Interviewer: The starting design is an antibody Fv against an ASCH domain-containing protein from Hyphomicrobiales.

Target: MATVDTFFIQPFRTHRKRLVPGQRVLAKTKHHALRDGERLGRTAEGLAVIHVSADDETGEVSALDVLARHGLIPEEFEEQIRAL

Starting design: VH: QVQLVQSGAEVKKPGASVKVSCKASGYTFTDHYLHWVRQAPGQGLEWVGWINPEYDQAFYAQKFRGRVTMTRDTSISTAYMELSRLRSDDTAVYYCAREQVSERSLSTYLDPWGRGTLVTVSS VL: QAVLTQPPSVSGAPGQRVTISCTGSSSFNLKRNIVHWYQQLPGTAPKLLIYENNKRSSGVPDRFSGSKSGTSASLAITGLQAEDEADYYCQSSSFITNRTVFGGGTQLTVL

Predicted starting complex, target first:
């Protein structure tokens, strides 16, 4: 079983007066994720840059790190991250 | 109305490749991931992977990694799944399905689904 | 070995209530994961039935309901009708792991 590292950017936007997740964007490396997250974060209402290490077959998370936060992040997102 | 129209049935020999298409209409193609899910005869649903059509990024289930490629052409709102080195146990109906993101729970579900493309692998 | 476990079959007579369970494994816990349900009529593609544990998709009658408690989710069908004879799948995704997971499916037979 192999552990896989994934880097992605999670934007958030307002819909019906709630901050909801938009479509996530994968990045190849930590460096790309931080760079692209900074760029997209300048125009996003909210955005998180995330690193996840997980078992490739089961998806079981072994490490999670929020590398950067821009703007408004929904409390529901923060709660789900803490529960891991 | 949102529709996903898939290419027609394919018959292939072991060792060949197949490329299935999924044409989307009724929504902004780049706003939603597309998933591919297969179903062998008499069996359950098996997730193959997804593509993010905005950035041409794909993520594959571990079982298919190395044999599957997901691509898209945004000018015709069409996604593709190519499976190589086909075996008889790749015989299945291959569905495309549009990802919906939950507003509150950061979960995803699939709606709508294409009608499926039967791929038969036999000698 | 499916990450989400469903009974392979259930049956009921017209008018009765049936339930279909969906249970997470030790490696994929449903306590914090959201469950969705699909109906697949014979010879057709799956269709979204219940999303976000308990919300009915458009056009789904009130006799279909979903619930989740602890590590298990349940689909209930009351007032069972012949047209309900289908395969039913639970599904969850781990947003953070970028994966989608299906249960093994349950064949519902209407007697």
């Amino acid at each position: 079983m192999a552990t896989v590292d994934t880097f992605f950017i999670q934007p958030f936007r307002t819909h019906r007066k709630r901050l909801v997740p938009g479509q996530r964007v994968l990045a190849k490396t930590k460096h790309h994720a931080l760079r692209d997250g900074e760029r997209l974060g300048r125009t996003a209402e909210g955005l998180a840059v995330i690193h996840v290490s997980a078992d490739d077959e089961t998806g079981e998370v072994s490490a999670l790190d929020v590398l950067a936060r821009h703007g408004l992040i929904p409390e529901e997102f923060e709660e789900q991250i803490r529960a891991l | 109305q949102v529709q996903l129209v898939q290419s027609g049935a394919e018959v292939k020999k072991p060792g060949a490749s197949v490329k299935v298409s999924c044409k989307a209409s009724g929504y902004t193609f780049t706003d939603h991931y597309l998933h591919w899910v297969r179903q062998a005869p008499g069996q359950g649903l098996e997730w193959v992977g997804w593509i993010n059509p905005e950035y041409d990024q794909a993520f594959y289930a571990q079982k298919f990694r190395g044999r599957v490629t997901m691509t898209r052409d945004t000018s015709i709102s069409t996604a593709y799944m190519e499976l190589s080195r086909l075996r008889s146990d790749d015989t299945a109906v291959y569905y495309c399905a549009r990802e919906q993101v939950s507003e509150r729970s950061l979960s995803t579900y699939l709606d709508p689904w294409g009608r499926g493309t039967l791929v038969t692998v036999s000698s | 070995q499916a990450v989400l476990t469903q009974p392979p079959s259930v049956s009921g007579a017209p008018g009765q209530r049936v339930t279909i369970s969906c249970t997470g494994s030790s490696s994929f816990n449903l306590k914090r994961n959201i469950v969705h349900w699909y109906q697949q009529l014979p010879g057709t593609a799956p269709k979204l039935l219940i999303y976000e544990n308990n919300k009915r998709s458009s056009g789904v009658p009130d006799r279909f309901s979903g619930s989740k408690s602890g590590t298990s989710a349940s689909l209930a069908i009351t007032g069972l009708q012949a047209e309900d004879e289908a395969d039913y799948y639970c599904q969850s995704s781990s947003f953070i792991t970028n994966r989608t997971v299906f249960g093994g499916g349950t064949q519902l037979t209407v007697l």

How does it sit?

Designer: All structures and outcomes here are computed, with no experiment behind them. Binder residues carry HC or LC, for heavy or light chain, and are numbered sequentially along each; unprefixed residues are the target's.

The HC loops follow the stretch from V20 to L26, with HC E99 pairing with R24. The third LC loop reaches a hydrophobic patch including V52, F77 and I81. Each candidate modifies the template, the best design so far.

Interviewer: HC Q57 hydrogen-bonds to the L26 backbone, and LC F95 touches Q10, R24 and F77. Do HC Q57W and LC F95H help or hurt?

Designer: They hurt badly in the prediction. No reliable pose emerges, so contacts cannot apportion the blame.

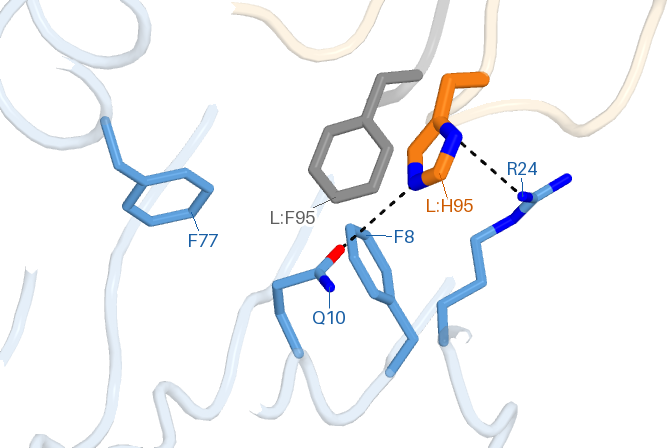
LC F95H near Q10, R24 and F77, with the old side chain gray, the new orange and target residues blue. In every panel, a dashed line is a polar contact in that particular model; the description keeps to bonds found in a majority of the models.

Interviewer: HC W50 rests against L26, and HC N52 bonds to the R24 backbone. Is HC W50Q with HC N52Q an upgrade or a downgrade?

Designer: A predicted downgrade. HC Q50 only grazes R24, and HC Q52 leans on Q23. Losing both aromatic packing and a backbone bond probably costs.

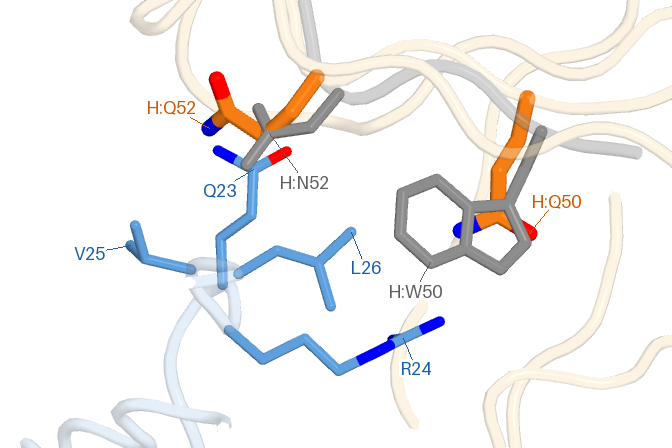
HC W50Q and HC N52Q beside Q23, R24 and L26.

Interviewer: LC F95W enlarges the ring against F77, and LC N98Q lengthens a hydrogen-bond partner of R24. Is the association less stable?

Designer: No, it is modelled as more stable, and this becomes the template. LC W95 contacts F8, F77 and I81 and hydrogen-bonds to Q80, while LC Q98 keeps the R24 bond and adds packing. Both plausibly fill space better.

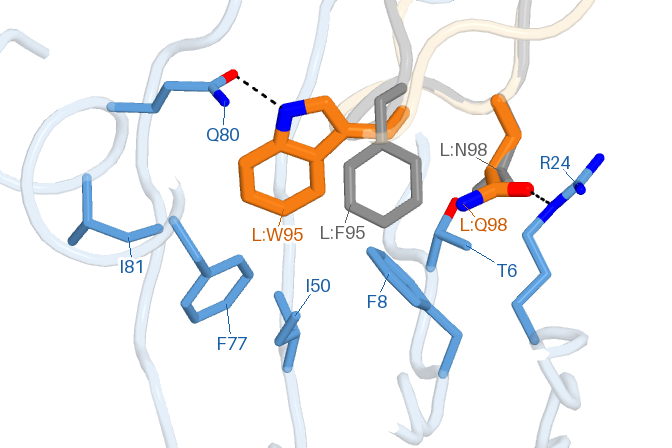
LC F95W and LC N98Q among F8, R24, F77 and Q80.

Interviewer: HC Y33 lies against Q23 and R24, bonding to the latter's backbone; HC S105 skims P21. Up, down or flat for HC Y33T with HC S105K?

Designer: Predicted binding is flat, so the template stays. HC T33 hydrogen-bonds to Q23, perhaps offsetting the lost ring, and HC K105 hardly reaches Q80.

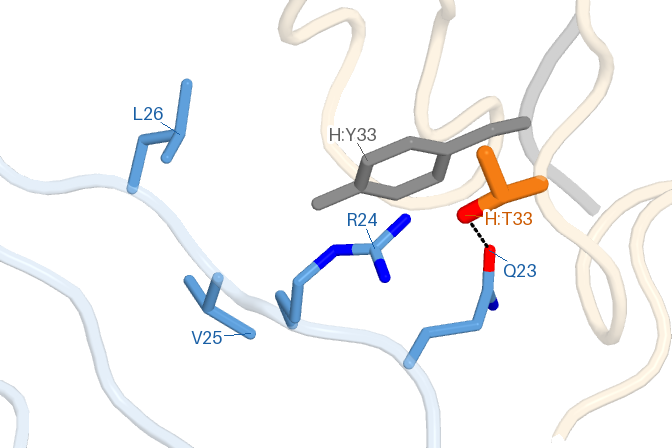
HC Y33T beside Q23 and R24.

Interviewer: HC Y33N replaces that same tyrosine, and HC V101I extends a contact with P21. Help or harm?

Designer: They are predicted to help, and both carry forward. HC N33 hydrogen-bonds to Q23, and HC I101 covers G22 as well as P21. The extra methyl may improve the fit, though neither substitution is isolated.

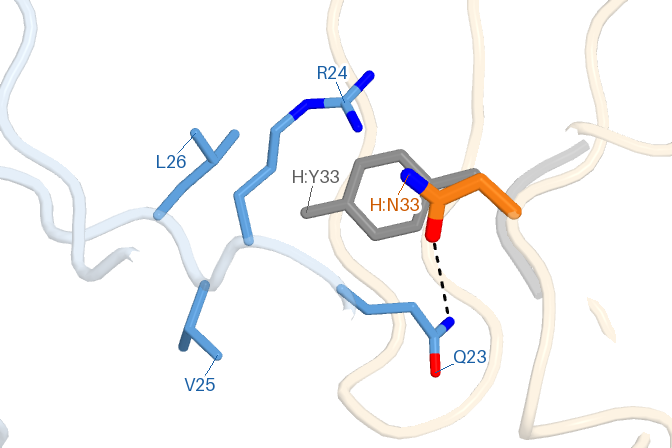
HC Y33N beside Q23 and R24.

Interviewer: HC Q57 holds the L26 backbone, and LC W95 meets F8, F77 and I81. Upgrade or downgrade for HC Q57F with LC W95S?

Designer: A large computed downgrade. HC F57 touches V25 but its ring cannot make the bond, and LC S95 merely brushes F8 and R24, probably leaving a hollow.

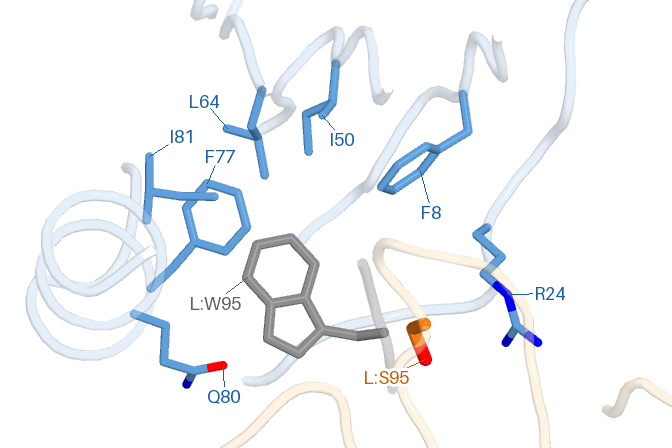
LC W95S among F8, R24, F77 and I81.

Interviewer: LC S27 skims T58, while LC I96 contacts V52, V61, L64 and L84. Do LC S27E and LC I96L destabilize the complex?

Designer: No, modelled stability is about the same, and neither is kept. LC L96 meets the same hydrophobic partners and LC E27 stays peripheral, which likely explains it.

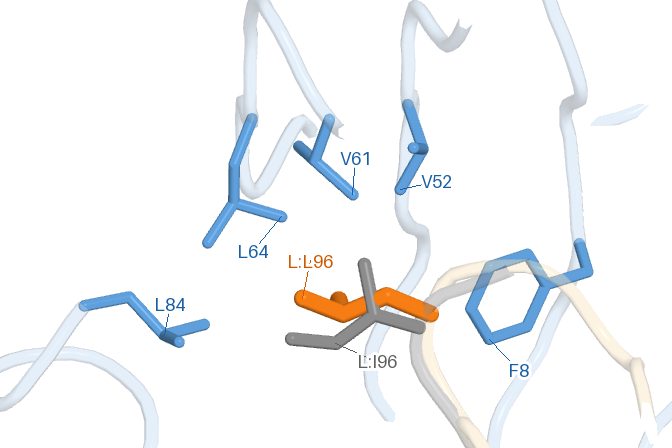
LC I96L among V52, V61, L64 and L84.

Interviewer: HC E99D shortens the salt-bridge partner of R24, and LC W95F shrinks the ring against F8 and I81. Up, down or flat?

Designer: Far down, by prediction. HC D99 has no lasting contact, and LC F95 keeps F77 but loses F8, I81 and the Q80 hydrogen bond. Reduced reach may matter at both sites.

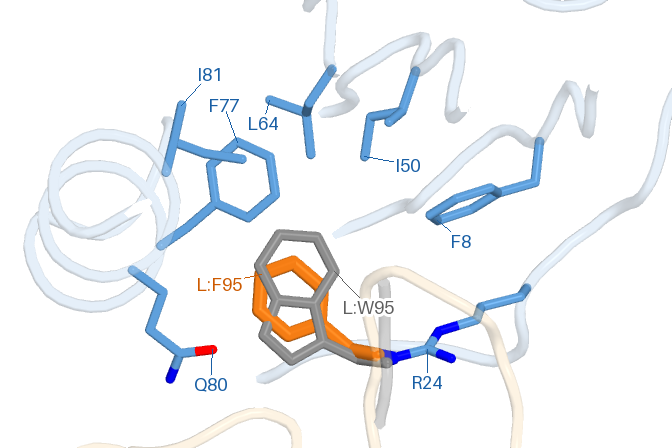
LC W95F among F8, R24, F77 and I81.

Interviewer: Suppose LC W95F comes instead with HC I101V, trimming the residue on P21 and G22. Does that help or hurt?

Designer: It hurts predicted binding. HC V101 loses G22, and LC F95 touches F8, F77 and Q80 but misses I81. Both reversions seem to thin the packing.

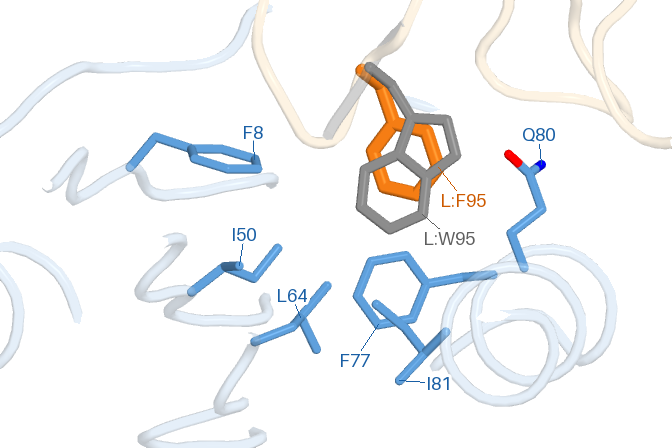
LC W95F among F8, F77, Q80 and I81.

Interviewer: HC T108 grazes R24, and LC I96 sits among V52, V61, L64 and L84. Is HC T108S with LC I96E an upgrade or a downgrade?

Designer: A computed upgrade, and the new template. HC S108 has no persistent contact, LC E96 keeps only V52 and V61, and the HC E99 salt bridge disappears. The substituted residues' contacts don't explain the gain. It may come from the third HC loop resettling: HC I101 reaches Q23, HC R104 meets R18, and the HC L106 backbone bonds to Q80.

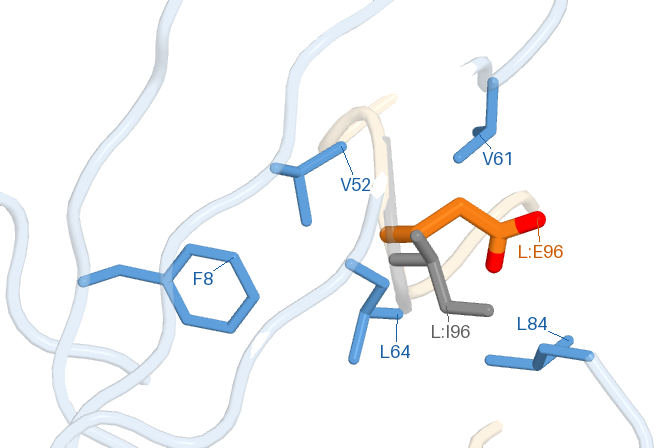
LC I96E among V52, V61, L64 and L84.

Interviewer: HC N52 hydrogen-bonds to Q23 and R24, and HC E103 to H15. Do HC N52R and HC E103D make the association less stable?

Designer: Yes, much less in the model. HC R52 still bonds to both partners, through their backbones, but HC D103 keeps only V20, apparently too short for H15. Neighboring HC R104 also loses its salt bridge to E76.

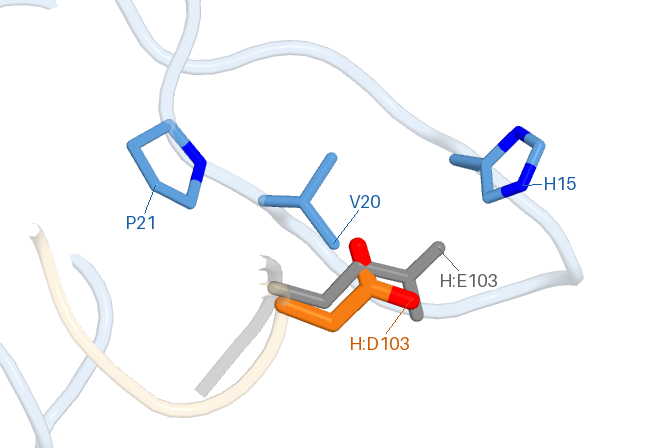
HC E103D near H15, V20 and P21.

Interviewer: HC N33 bonds to Q23, and LC W95 now nestles among F8, R24, I50, F77, I81 and L84. Which way does binding go with HC N33H and LC W95V?

Designer: Down, as computed. HC H33 adds packing against Q23 and R24, but LC V95 retains just F8 and R24. That loss probably outweighs the gain.

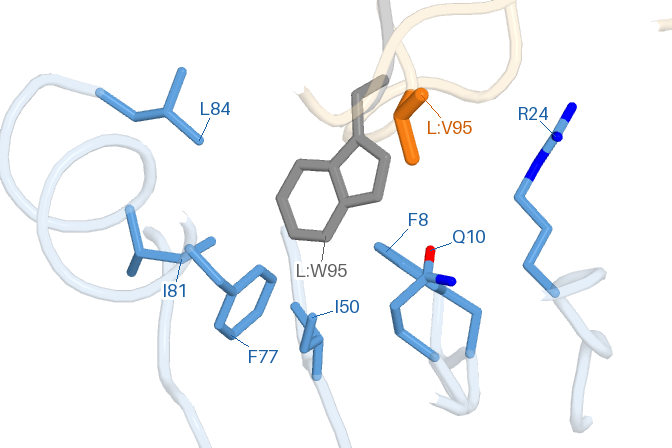
LC W95V among F8, R24, I50 and F77.

Interviewer: HC F59Y alters a ring that skims L26, and LC W95S replaces that same tryptophan. Help or hurt?

Designer: They hurt predicted binding severely. HC Y59 settles against L26, but LC S95 scarcely reaches F8 and R24, presumably leaving the hydrophobic patch uncovered.

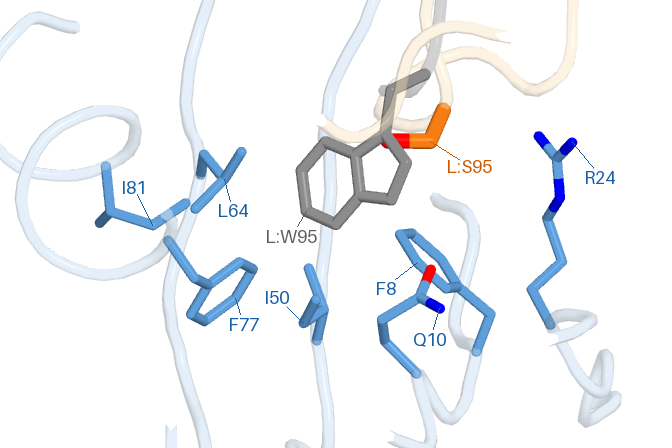
LC W95S among F8, R24, I50 and F77.

Interviewer: LC Q98 touches F8 and L26 and bonds to R24. Is LC Q98D, with LC W95L in that patch, an upgrade or a downgrade?

Designer: A steep predicted downgrade. LC D98 forms a salt bridge with R24 but sheds its packing, and LC L95 keeps only F8, F77 and I81. The charge pair apparently cannot replace the lost surface.

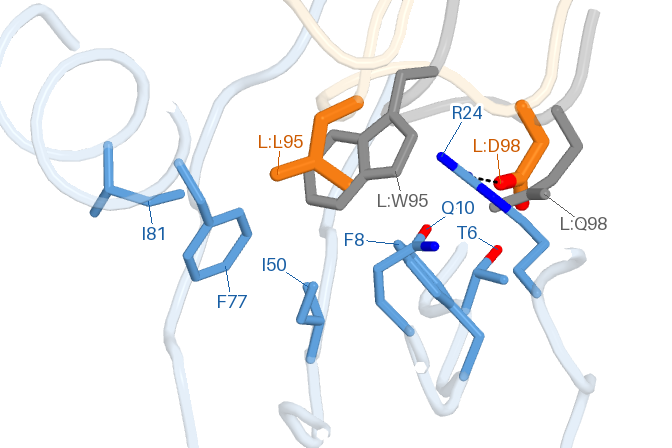
LC W95L and LC Q98D among F8, R24, F77 and I81.

Interviewer: HC Y55 leans on V25, and LC R99 pairs with D56. Do HC Y55E and LC R99Q loosen the association?

Designer: No, computed stability hardly moves, and the template stands. HC E55 still touches V25, while LC Q99 lets go of D56, suggesting that this salt bridge is dispensable.

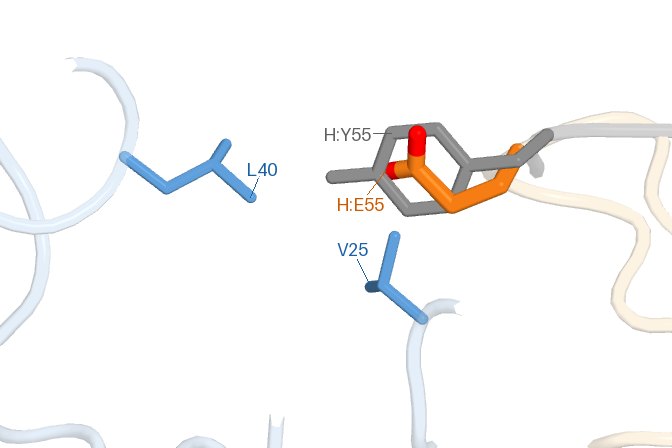
HC Y55E near V25 and L40.

Interviewer: HC D31 brushes Q23, while HC E103 bonds to H15 and touches V20. Up, down or flat for HC D31Q with HC E103L?

Designer: Down in the prediction. HC Q31 remains marginal, and HC L103 keeps V20 but cannot hydrogen-bond to H15. As with aspartate, that missing bond is a plausible cause.

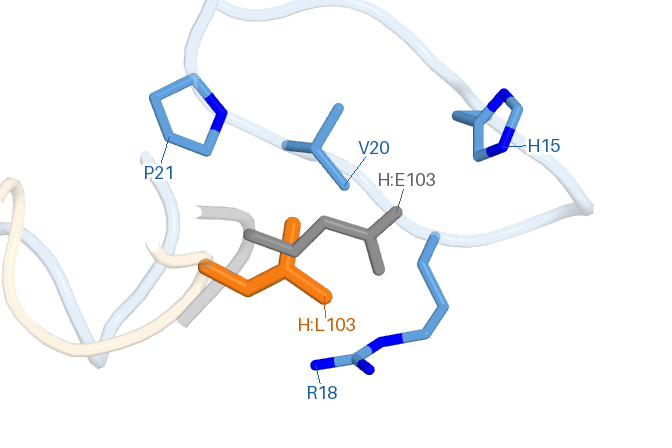
HC E103L near H15, R18 and V20.

Interviewer: HC F59 and LC S27 lightly touch L26 and T58, respectively. Do HC F59Y and LC S27I help or hurt?

Designer: Neither, by prediction, so they are dropped. HC Y59 only skims L26, and LC I27 meets T58 and E60, perhaps too peripherally to matter. This points to LC W95S as the damaging partner when it accompanies HC F59Y.

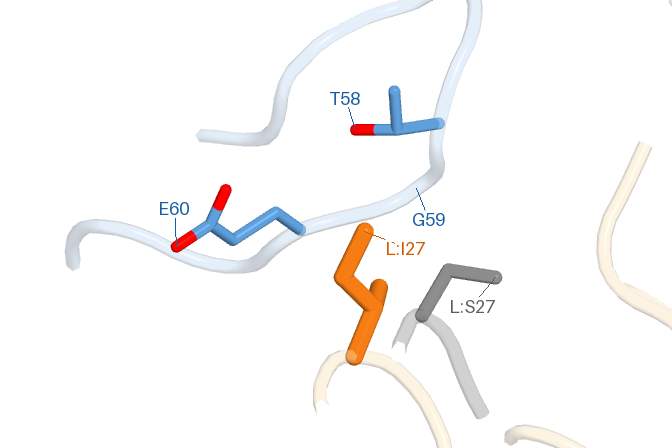
LC S27I beside T58, G59 and E60.

Interviewer: Which design comes out best?

Designer: The one carrying HC Y33N, V101I and T108S with LC F95W, I96E and N98Q. Its interface is confidently modelled, and its predicted binding is far better than the starting design's.

Final design: VH: QVQLVQSGAEVKKPGASVKVSCKASGYTFTDHNLHWVRQAPGQGLEWVGWINPEYDQAFYAQKFRGRVTMTRDTSISTAYMELSRLRSDDTAVYYCAREQISERSLSSYLDPWGRGTLVTVSS VL: QAVLTQPPSVSGAPGQRVTISCTGSSSFNLKRNIVHWYQQLPGTAPKLLIYENNKRSSGVPDRFSGSKSGTSASLAITGLQAEDEADYYCQSSSWETQRTVFGGGTQLTVL

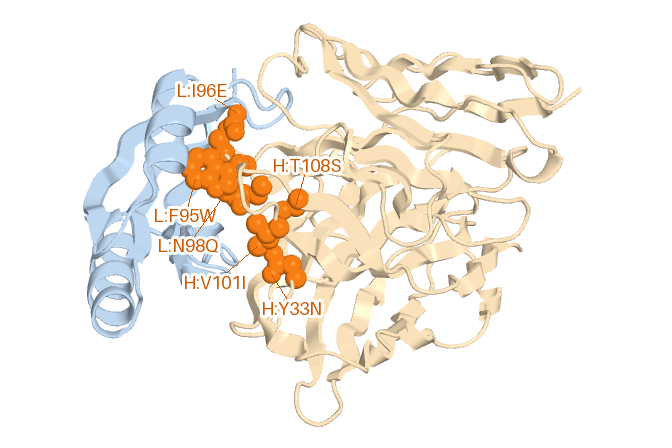
The final complex, with the target pale blue, the binder pale orange and side chains that differ from the start as orange spheres.

Interviewer: What does this target want from a binder?

Designer: The predictions chiefly favor tryptophan at LC 95, whose broad ring spans F8, I50, F77 and I81 and can also donate a hydrogen bond. Beside it, they favor glutamine at LC 98 against R24.

Along P21 to L26, the favored design uses amides at HC 33, 52 and 57 for hydrogen bonds, with HC W50 and HC I101 for packing. Glutamate at HC 103 reaches H15. LC 27, 96 and 99 and HC 55 appear more tolerant.

The predictions argue against shrinking LC 95, shortening HC 103 or making it nonpolar, and trading backbone hydrogen bonds for aromatic bulk. Because the substitutions come in pairs, each single-position preference remains an inference.